# Shaping an antibody interface against a DUF2185 protein

The starting design is an antibody Fv, a heavy chain (HC) paired with a light chain (LC), modelled against a DUF2185 domain-containing protein from Chitinophaga.

Target sequence: MNSFNDPLNTAVFTTRFVIKDGELIHHVFHHEDDGAWEFTGATQAQDDKDYMVVALEEIIMRDATVMELSDLPLGEGAYRPSKDAPWQRFELENH

Starting design: VH: EVQLVESGGGLVQPGGSLRLSCAASGYTGGIYWDNWVRQAPGKGLEWVGDIVSRHGVKNYNQNFKDRFTISRDKSKNTAYLQMNSLRAEDTAVYYCARTNTPDYPNKPLAYWGQGTLVTVSS VL: DIQMTQSPSSLSASVGDRVTITCRASESLSEFGENYLNWFQQKPGKAPKLLIYSASTLQSGVPSRFSGSGSGTDFTLTISSLQPEDFATYYCHQKFYLPSAFGQGTKVEIK

Here is the predicted structure of the unmutated complex.
């Protein structure tokens, strides 16, 4: 069973579209610069009011399939086109 | 260790504006929140608001009714408090404080600056 | 908004006394197996100093005579043997609910 090494009360980033509108999580990011986890759906954030900070546990409770990505290294992301599709991992580009 | 230094305080007339800066040196790793906390003469501590280190998510004490705006410049490791429509009751020492862990939701305010005095007087 | 109420508002005590300060939150501050209540000390003319976080965890460099306890809505700061340098105002604080809030403070005076 995969599990995050991060404590369940770790701050993670998401969007109001995932939290308030119930969008499926389509992208996961494990940012290299600050170690942050980020979970987003199909609707892209346009400004800072679209982003939310929640506990990691809240993401896991909404969609336990993110546990498959608990070993996603810093600087990598994952994508899926639908809930039944496997996660596809990729390297995050340095901007 | 993180060191915080506030600046930009001073005397301002009612209705005026002032921008405070909180310059940080050092970095604790991970996500952090920069906070503004004020203390009127002889009074207790009042939380003004915060900003997280990524995406600029902000939270405000509703008592300030959109008169105050918090921002960050990541390249300068500096947080700002823009104060508009200042009133006599905004006279206070303004502190910045930074969290020392990425934990949600409670983020202990481990690092504090020395404070900068704002005086609003006609 | 969460109300943070400290008792007492002020007290006078002698060096060596045991001092107890209480803090009550209007909503529970407990979740994830932790208690999200912090204590600060502030001396005149100085910035606040973090003493205790997570209700009972002593911040590095803080003397062991300081301790914290409690859970849910009720929390206590204890100074087991008051020292002259402990003259200060003490604040409880939460950043679990938004907006963050401090208690009104407890001024500790040494007789």
């Amino acid at each position: 069973m995969n599990s995050f090494n991060d404590p369940l009360n770790t701050a993670v980033f998401t969007t109001r579209f995932v939290i308030k509108d119930g969008e499926l999580i389509h992208h996961v990011f494990h940012h290299e610069d600050d170690g942050a986890w980020e979970f987003t759906g199909a609707t892209q954030a346009q400004d800072d009011k679209d982003y939310m900070v929640v506990a990691l546990e809240e993401i896991i409770m909404r969609d336990a399939t993110v546990m498959e990505l608990s070993d996603l290294p810093l600087g990598e992301g994952a994508y899926r086109p639908s809930k039944d599709a496997p996660w596809q991992r990729f390297e995050l580009e340095n901007h | 260790e993180v060191q915080l230094v506030e600046s930009g305080g001073g005397l301002v007339q009612p209705g005026g504006s002032l921008r405070l800066s909180c310059a940080a040196s050092g970095y604790t790793g991970g996500i952090y929140w920069d906070n503004w906390v004020r203390q009127a003469p002889g009074k207790g501590l009042e939380w003004v608001g915060d900003i997280v280190s990524r995406h600029g998510v902000k939270n405000y004490n509703q008592n300030f009714k959109d008169r105050f705006t918090i921002s960050r410049d990541k390249s300068k490791n500096t947080a700002y408090l823009q104060m508009n429509s200042l009133r006599a009751e905004d006279t206070a020492v303004y502190y910045c404080a930074r969290t020392n862990t990425p934990d949600y939701p409670n983020k202990p305010l481990a690092y504090w600056g020395q404070g900068t005095l704002v005086t609003v007087s006609s | 908004d969460i109300q943070m109420t400290q008792s007492p508002s002020s007290l006078s005590a002698s060096v060596g006394d045991r001092v107890t300060i209480t803090c009550r939150a209007s909503e529970s501050l407990s979740e994830f197996g932790e208690n999200y209540l912090n204590w600060f000390q502030q001396k005149p003319g100085k910035a606040p100093k973090l003493l205790i976080y997570s209700a009972s965890t002593l911040q590095s460099g803080v003397p062991s005579r300081f301790s914290g306890s409690g859970s849910g809505t009720d929390f206590t700061l204890t100074i087991s043997s008051l020292q002259p340098e402990d003259f200060a105002t003490y604040y409880c604080h939460q950043k679990f609910y938004l907006p963050s809030a401090f208690g009104q403070g407890t001024k500790v005076e040494i007789k």

All structures and effects on binding come from predicted complexes, and nothing is measured. Numbering runs sequentially along each chain. Binder residues carry HC or LC, and unprefixed residues belong to the target.

HC I31, V52, R54 and H55 gather around F13 on a target strand. CDR-H2 adds polar contacts with D33, D34, E38 and D48, while CDR-H3 forms backbone hydrogen bonds with N9 and A11. The light chain meets N9 and E57 through CDR-L1.

## Mutant 1

With HC R54K, HC H55Y and LC E34T, predicted affinity is much lower. Originally, HC R54 lies against F13 and H31 and forms salt bridges with D33 and D34, HC H55 hydrogen-bonds to E38, and LC E34 only grazes N9. The mutant cannot be placed reliably. Lysine keeps the charge but lacks arginine's broad hydrogen-bonding group, and tyrosine is larger than histidine, so either could disturb the fit.

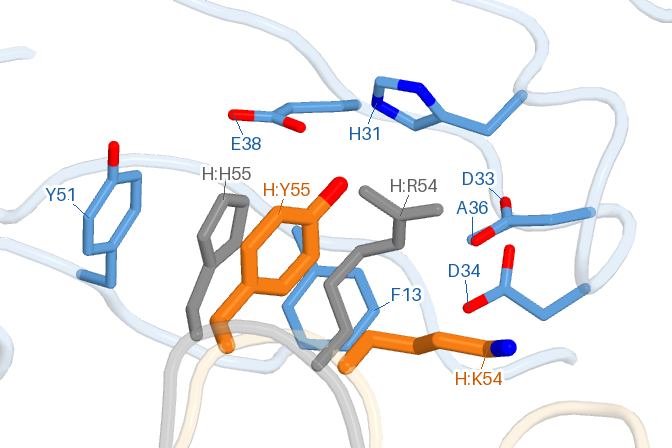
HC R54K and H55Y laid onto the earlier pose near F13, D33, D34 and E38, with old side chains gray, new ones orange and target residues blue. Dashes in these pictures mark polar contacts in a single prediction; the description keeps to bonds found in a majority of the models.

## Mutant 2

HC P102K and HC D103K leave predicted affinity about the same. The backbone hydrogen bond from HC P102 to A11 disappears, as does the close fit of HC D103 against N9, and both lysines merely brush N9. This part of CDR-H3 seems tolerant, but the starting design stays.

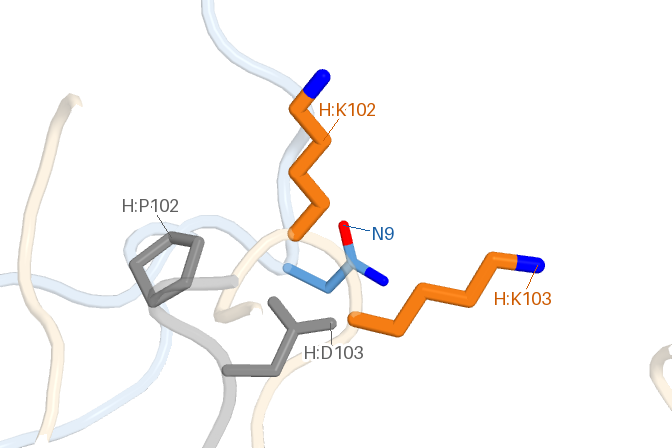
HC P102K and D103K near N9, with the old binder laid onto the new pose.

## Mutant 3

Pairing HC I31L with HC P102K gives essentially a tie in the prediction. In CDR-H1, leucine retains isoleucine's contact with F13 but loses A36. HC K102 has no lasting contact, and HC W33 leaves V53. Keeping a hydrophobic side chain against F13 may be what matters at HC 31. Neither mutation is kept.

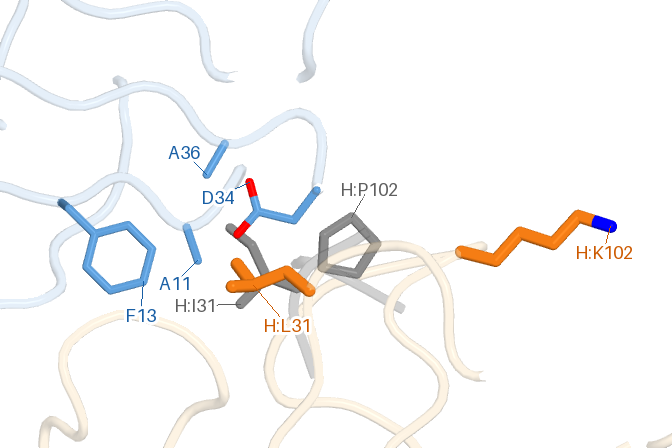
HC I31L and P102K, with A11, F13, D34 and A36.

## Mutant 4

The mutant carrying HC Y27K and HC G56V comes out far behind in the prediction. HC Y27 skims D33 and D34, whereas lysine finds no regular partner. Valine at HC 56 turns a faint contact with D48 into a closer one. These contacts do not explain the drop, although replacing glycine might strain CDR-H2.

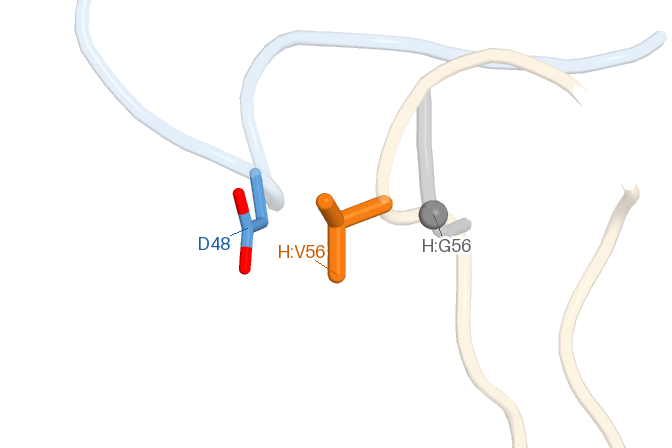
HC G56V beside D48.

## Mutant 5

Predicted affinity hardly moves with HC V57I, HC D103T and HC Y104V. Isoleucine extends the Y51 contact to M52, and threonine still rests against N9. Valine gives up tyrosine's reach to V53 and V54 but keeps A11, A55 and the backbone hydrogen bond to N9. The aromatic ring appears dispensable in this combination. The starting design remains the best design so far.

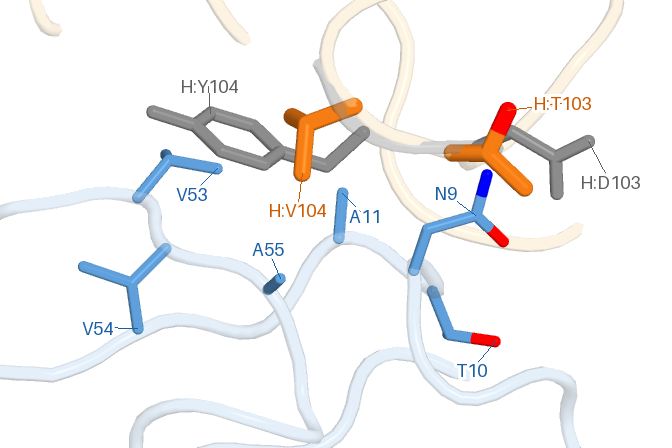
HC Y104V and D103T, with N9, A11 and V53 to A55.

## Mutant 6

HC I31R, HC V52A and LC F32P make predicted affinity much lower. The original HC side chains both touch F13, and LC F32 lies against N9 and E57. No dependable pose emerges for the mutant. Adding charge and removing hydrophobic bulk beside F13 are plausible causes, as is proline's restriction of CDR-L1.

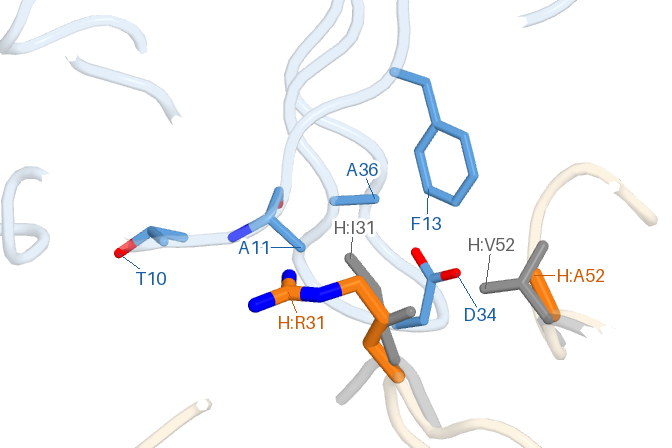
HC I31R and V52A laid onto the earlier pose near A11, F13 and A36.

## Mutant 7

With HC D103P, HC Y104L and LC F32L, the design falls far behind in the prediction. All three original residues meet N9. Now the pose changes: HC P103 touches V53, HC L104 loses its hold on the target, and LC L32 sits against K20. Since mutant 5 tolerates substitutions at both HC positions, proline's backbone constraint or the lost LC ring may matter more than the lost tyrosine.

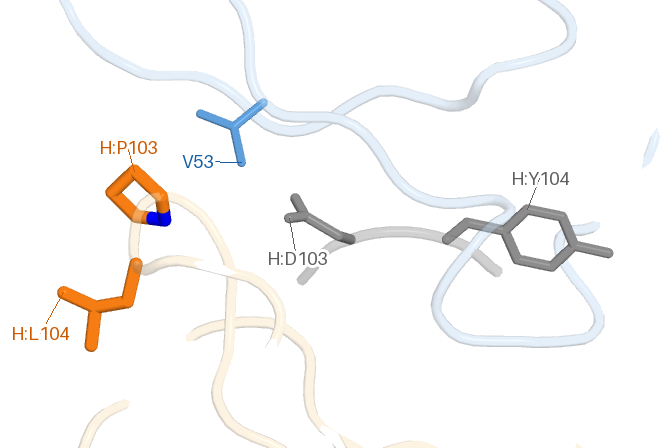
HC Y104L and D103P near V53, with the old binder laid onto the new pose.

## Mutant 8

Predicted affinity is far lower for HC G30I, HC H55L and LC Y36L, and the model settles on no trustworthy arrangement. The leucine side chains cannot reproduce the hydrogen bonds from HC H55 to E38 and from LC Y36 to N9. Isoleucine also adds bulk where HC G30 passes close to D34. Any of these could contribute.

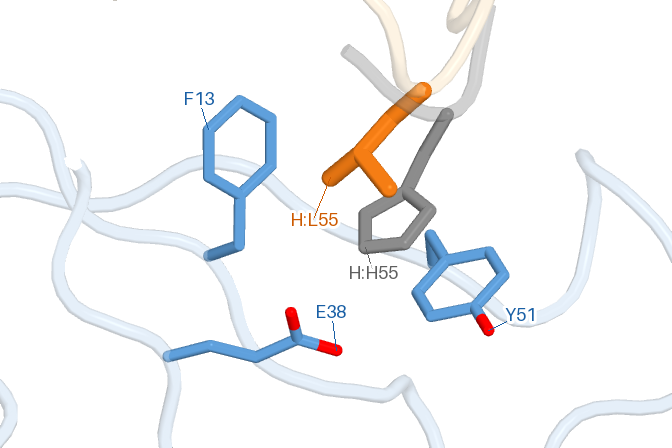
HC H55L laid onto the earlier pose among F13, E38 and Y51.

## Mutant 9

HC G30D with HC H55K comes out far behind in the prediction, without a reliable pose. Aspartate may repel nearby D34. Lysine could in principle pair with E38, but lacks the ring that HC H55 sets against F13 and Y51. The results with tyrosine, leucine and lysine all suggest a need for histidine's compact, polar ring, though none tests it alone.

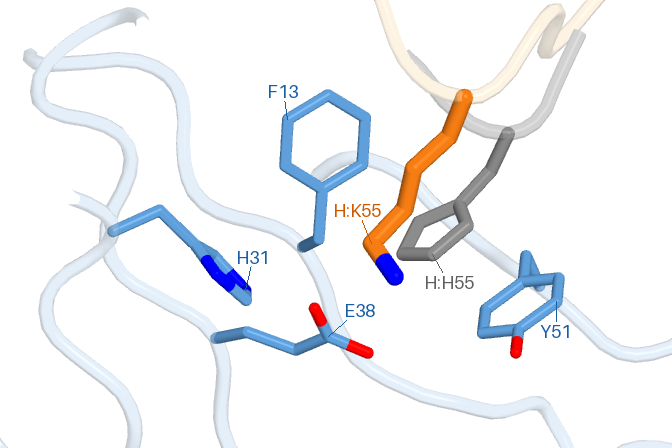
HC H55K laid onto the earlier pose near F13, H31, E38 and Y51.

## Mutant 10

For HC P102K with HC P105R, predicted affinity is higher. HC K102 keeps the backbone hydrogen bond to A11, touches T10 and forms a salt bridge with D6. Where HC P105 has no consistent contact, arginine hydrogen-bonds to N9 and pairs with E57. Long, positive side chains suit these acidic neighbours. Mutants 2 and 3 include HC P102K without a gain, which points to the arginine or to the pair working together. Both mutations enter the best design so far.

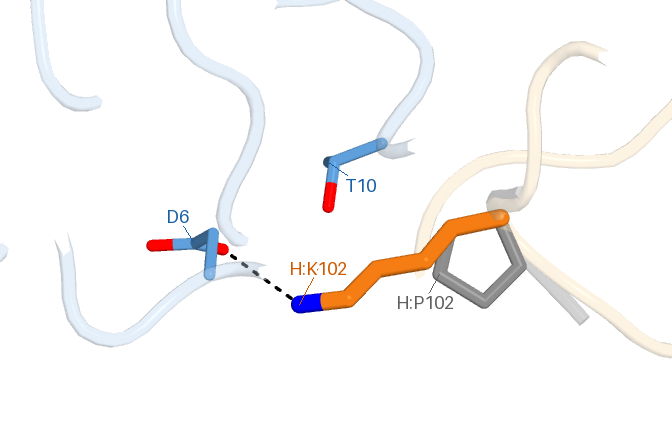
HC P102K with D6 and T10.

## Mutant 11

Adding HC I31V, HC V52E and HC R54K sends predicted affinity sharply lower. All three original side chains touch F13, and the mutant's placement is uncertain. Glutamate would put a charge against hydrophobic F13 and V53, valine shortens the reach of HC 31, and lysine may serve D33 and D34 less well than arginine.

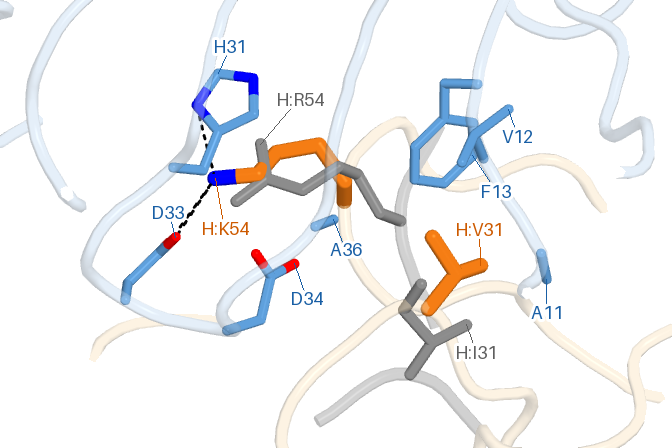
HC R54K and I31V, with F13, H31, D33, D34 and A36.

## Mutant 12

HC V57I, HC K102P and HC R105T come out behind the best design so far in the prediction. Isoleucine trades V53 for M52, and HC I31 loses A36. Proline preserves the backbone bond to A11 but gives up D6 and T10, while threonine only glances off N9 and loses E57. The decline is consistent with the positive CDR-H3 pair being useful.

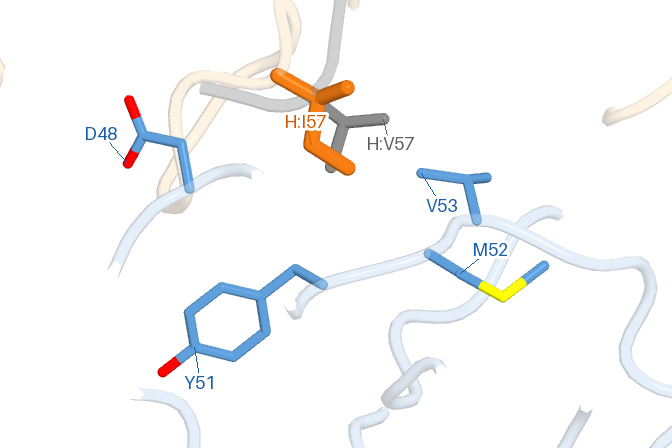
HC V57I with Y51, M52 and V53.

## Mutant 13

With HC I31L, LC E31K and LC K95D, the mutant comes out ahead in the prediction. Leucine stays against F13 and exchanges A11 and A36 for D34. Neither LC position makes a persistent target contact, before or after.

Elsewhere, HC V57 gains M52, HC D103 hydrogen-bonds to N9, and LC F32 reaches L8. The salt bridges from HC K74 to D33 and HC K102 to D6 disappear, along with the contact between HC Y104 and V53. The interface may be settling differently, but no single mutation can take the credit. All three are carried forward.

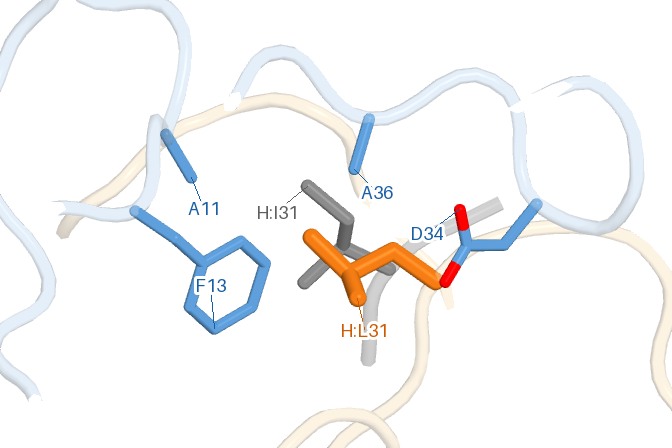
HC I31L with A11, F13, D34 and A36.

## Mutant 14

HC G30I, HC W33Q and HC V57W yield much lower predicted affinity and no credible pose. HC V57 fits among F13, Y51, M52 and V53, where tryptophan may be too large. Glutamine removes the ring that HC W33 lays against V53, and isoleucine at HC 30 could crowd D34.

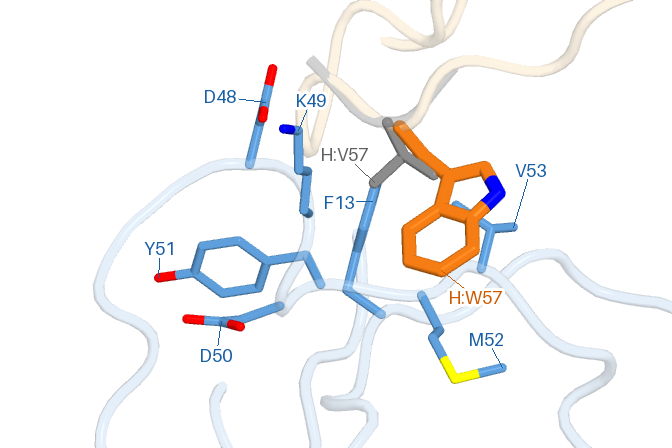
HC V57W laid onto the earlier pose near F13, Y51, M52 and V53.

## Mutant 15

The combination of HC R54N and HC K58N finishes far behind in the prediction. HC N54 still touches F13 but loses H31 and the salt bridges to D33 and D34, while HC N58 lets go of D48. CDR-H1 gains contacts with D34 and A11, but HC V57 loses M52 and LC F32 loses L8 and N9. Short, neutral side chains appear to be poor substitutes for positive ones here.

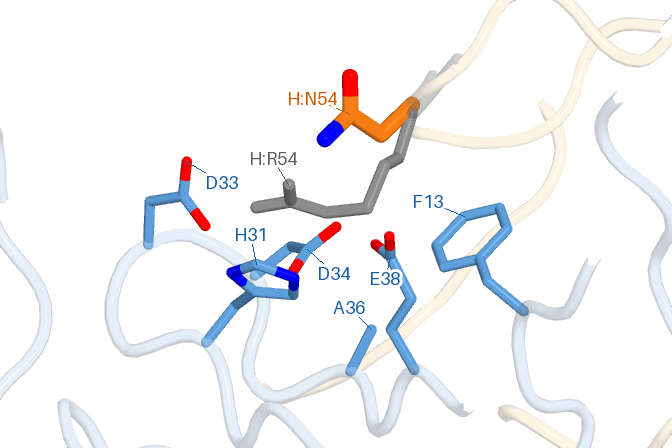
HC R54N with F13, H31, D33 and D34.

## What the target wants from a binder

The best design overall is mutant 13, carrying HC I31L, P102K and P105R with LC E31K and K95D. Its modelled interface is confident, and its predicted affinity is much higher than that of the starting design.

Final design: VH: EVQLVESGGGLVQPGGSLRLSCAASGYTGGLYWDNWVRQAPGKGLEWVGDIVSRHGVKNYNQNFKDRFTISRDKSKNTAYLQMNSLRAEDTAVYYCARTNTKDYRNKPLAYWGQGTLVTVSS VL: DIQMTQSPSSLSASVGDRVTITCRASESLSKFGENYLNWFQQKPGKAPKLLIYSASTLQSGVPSRFSGSGSGTDFTLTISSLQPEDFATYYCHQDFYLPSAFGQGTKVEIK

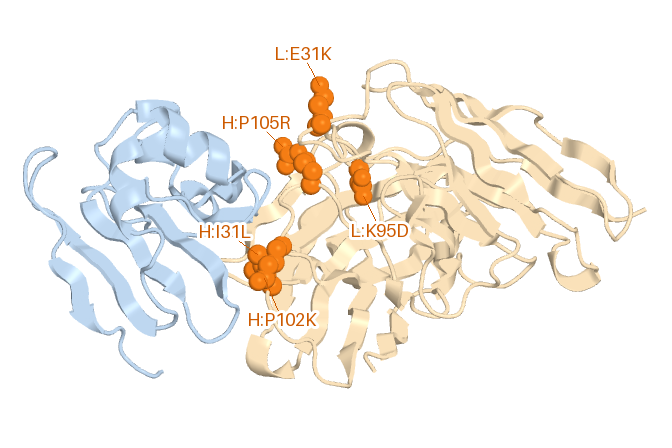
The final complex, with the target pale blue, the binder pale orange and side chains that differ from the start as orange spheres.

The predictions favor hydrophobic cover over F13 and the Y51 to V53 strand: leucine or isoleucine at HC 31, tryptophan at HC 33, valine at HC 52, and valine or isoleucine at HC 57. Around this patch, they favor HC R54 for D33 and D34, HC H55 for E38, and HC K58 for D48.

At the N9 loop, they favor CDR-H3 backbone hydrogen bonds to N9 and A11, supported by LC F32 and Y36. The side chains at HC 103 and 104 have some freedom. HC K102 and R105 help as a pair, although their salt bridges are not among the final model's clear contacts.

The predictions argue against charge at HC 31 or 52, great bulk at HC 57, proline at HC 103 or LC 32, and replacing HC G30, R54, H55, G56 or K58. Each warning rests on combined mutations, so the evidence is stronger for preserving these regions than for any single residue.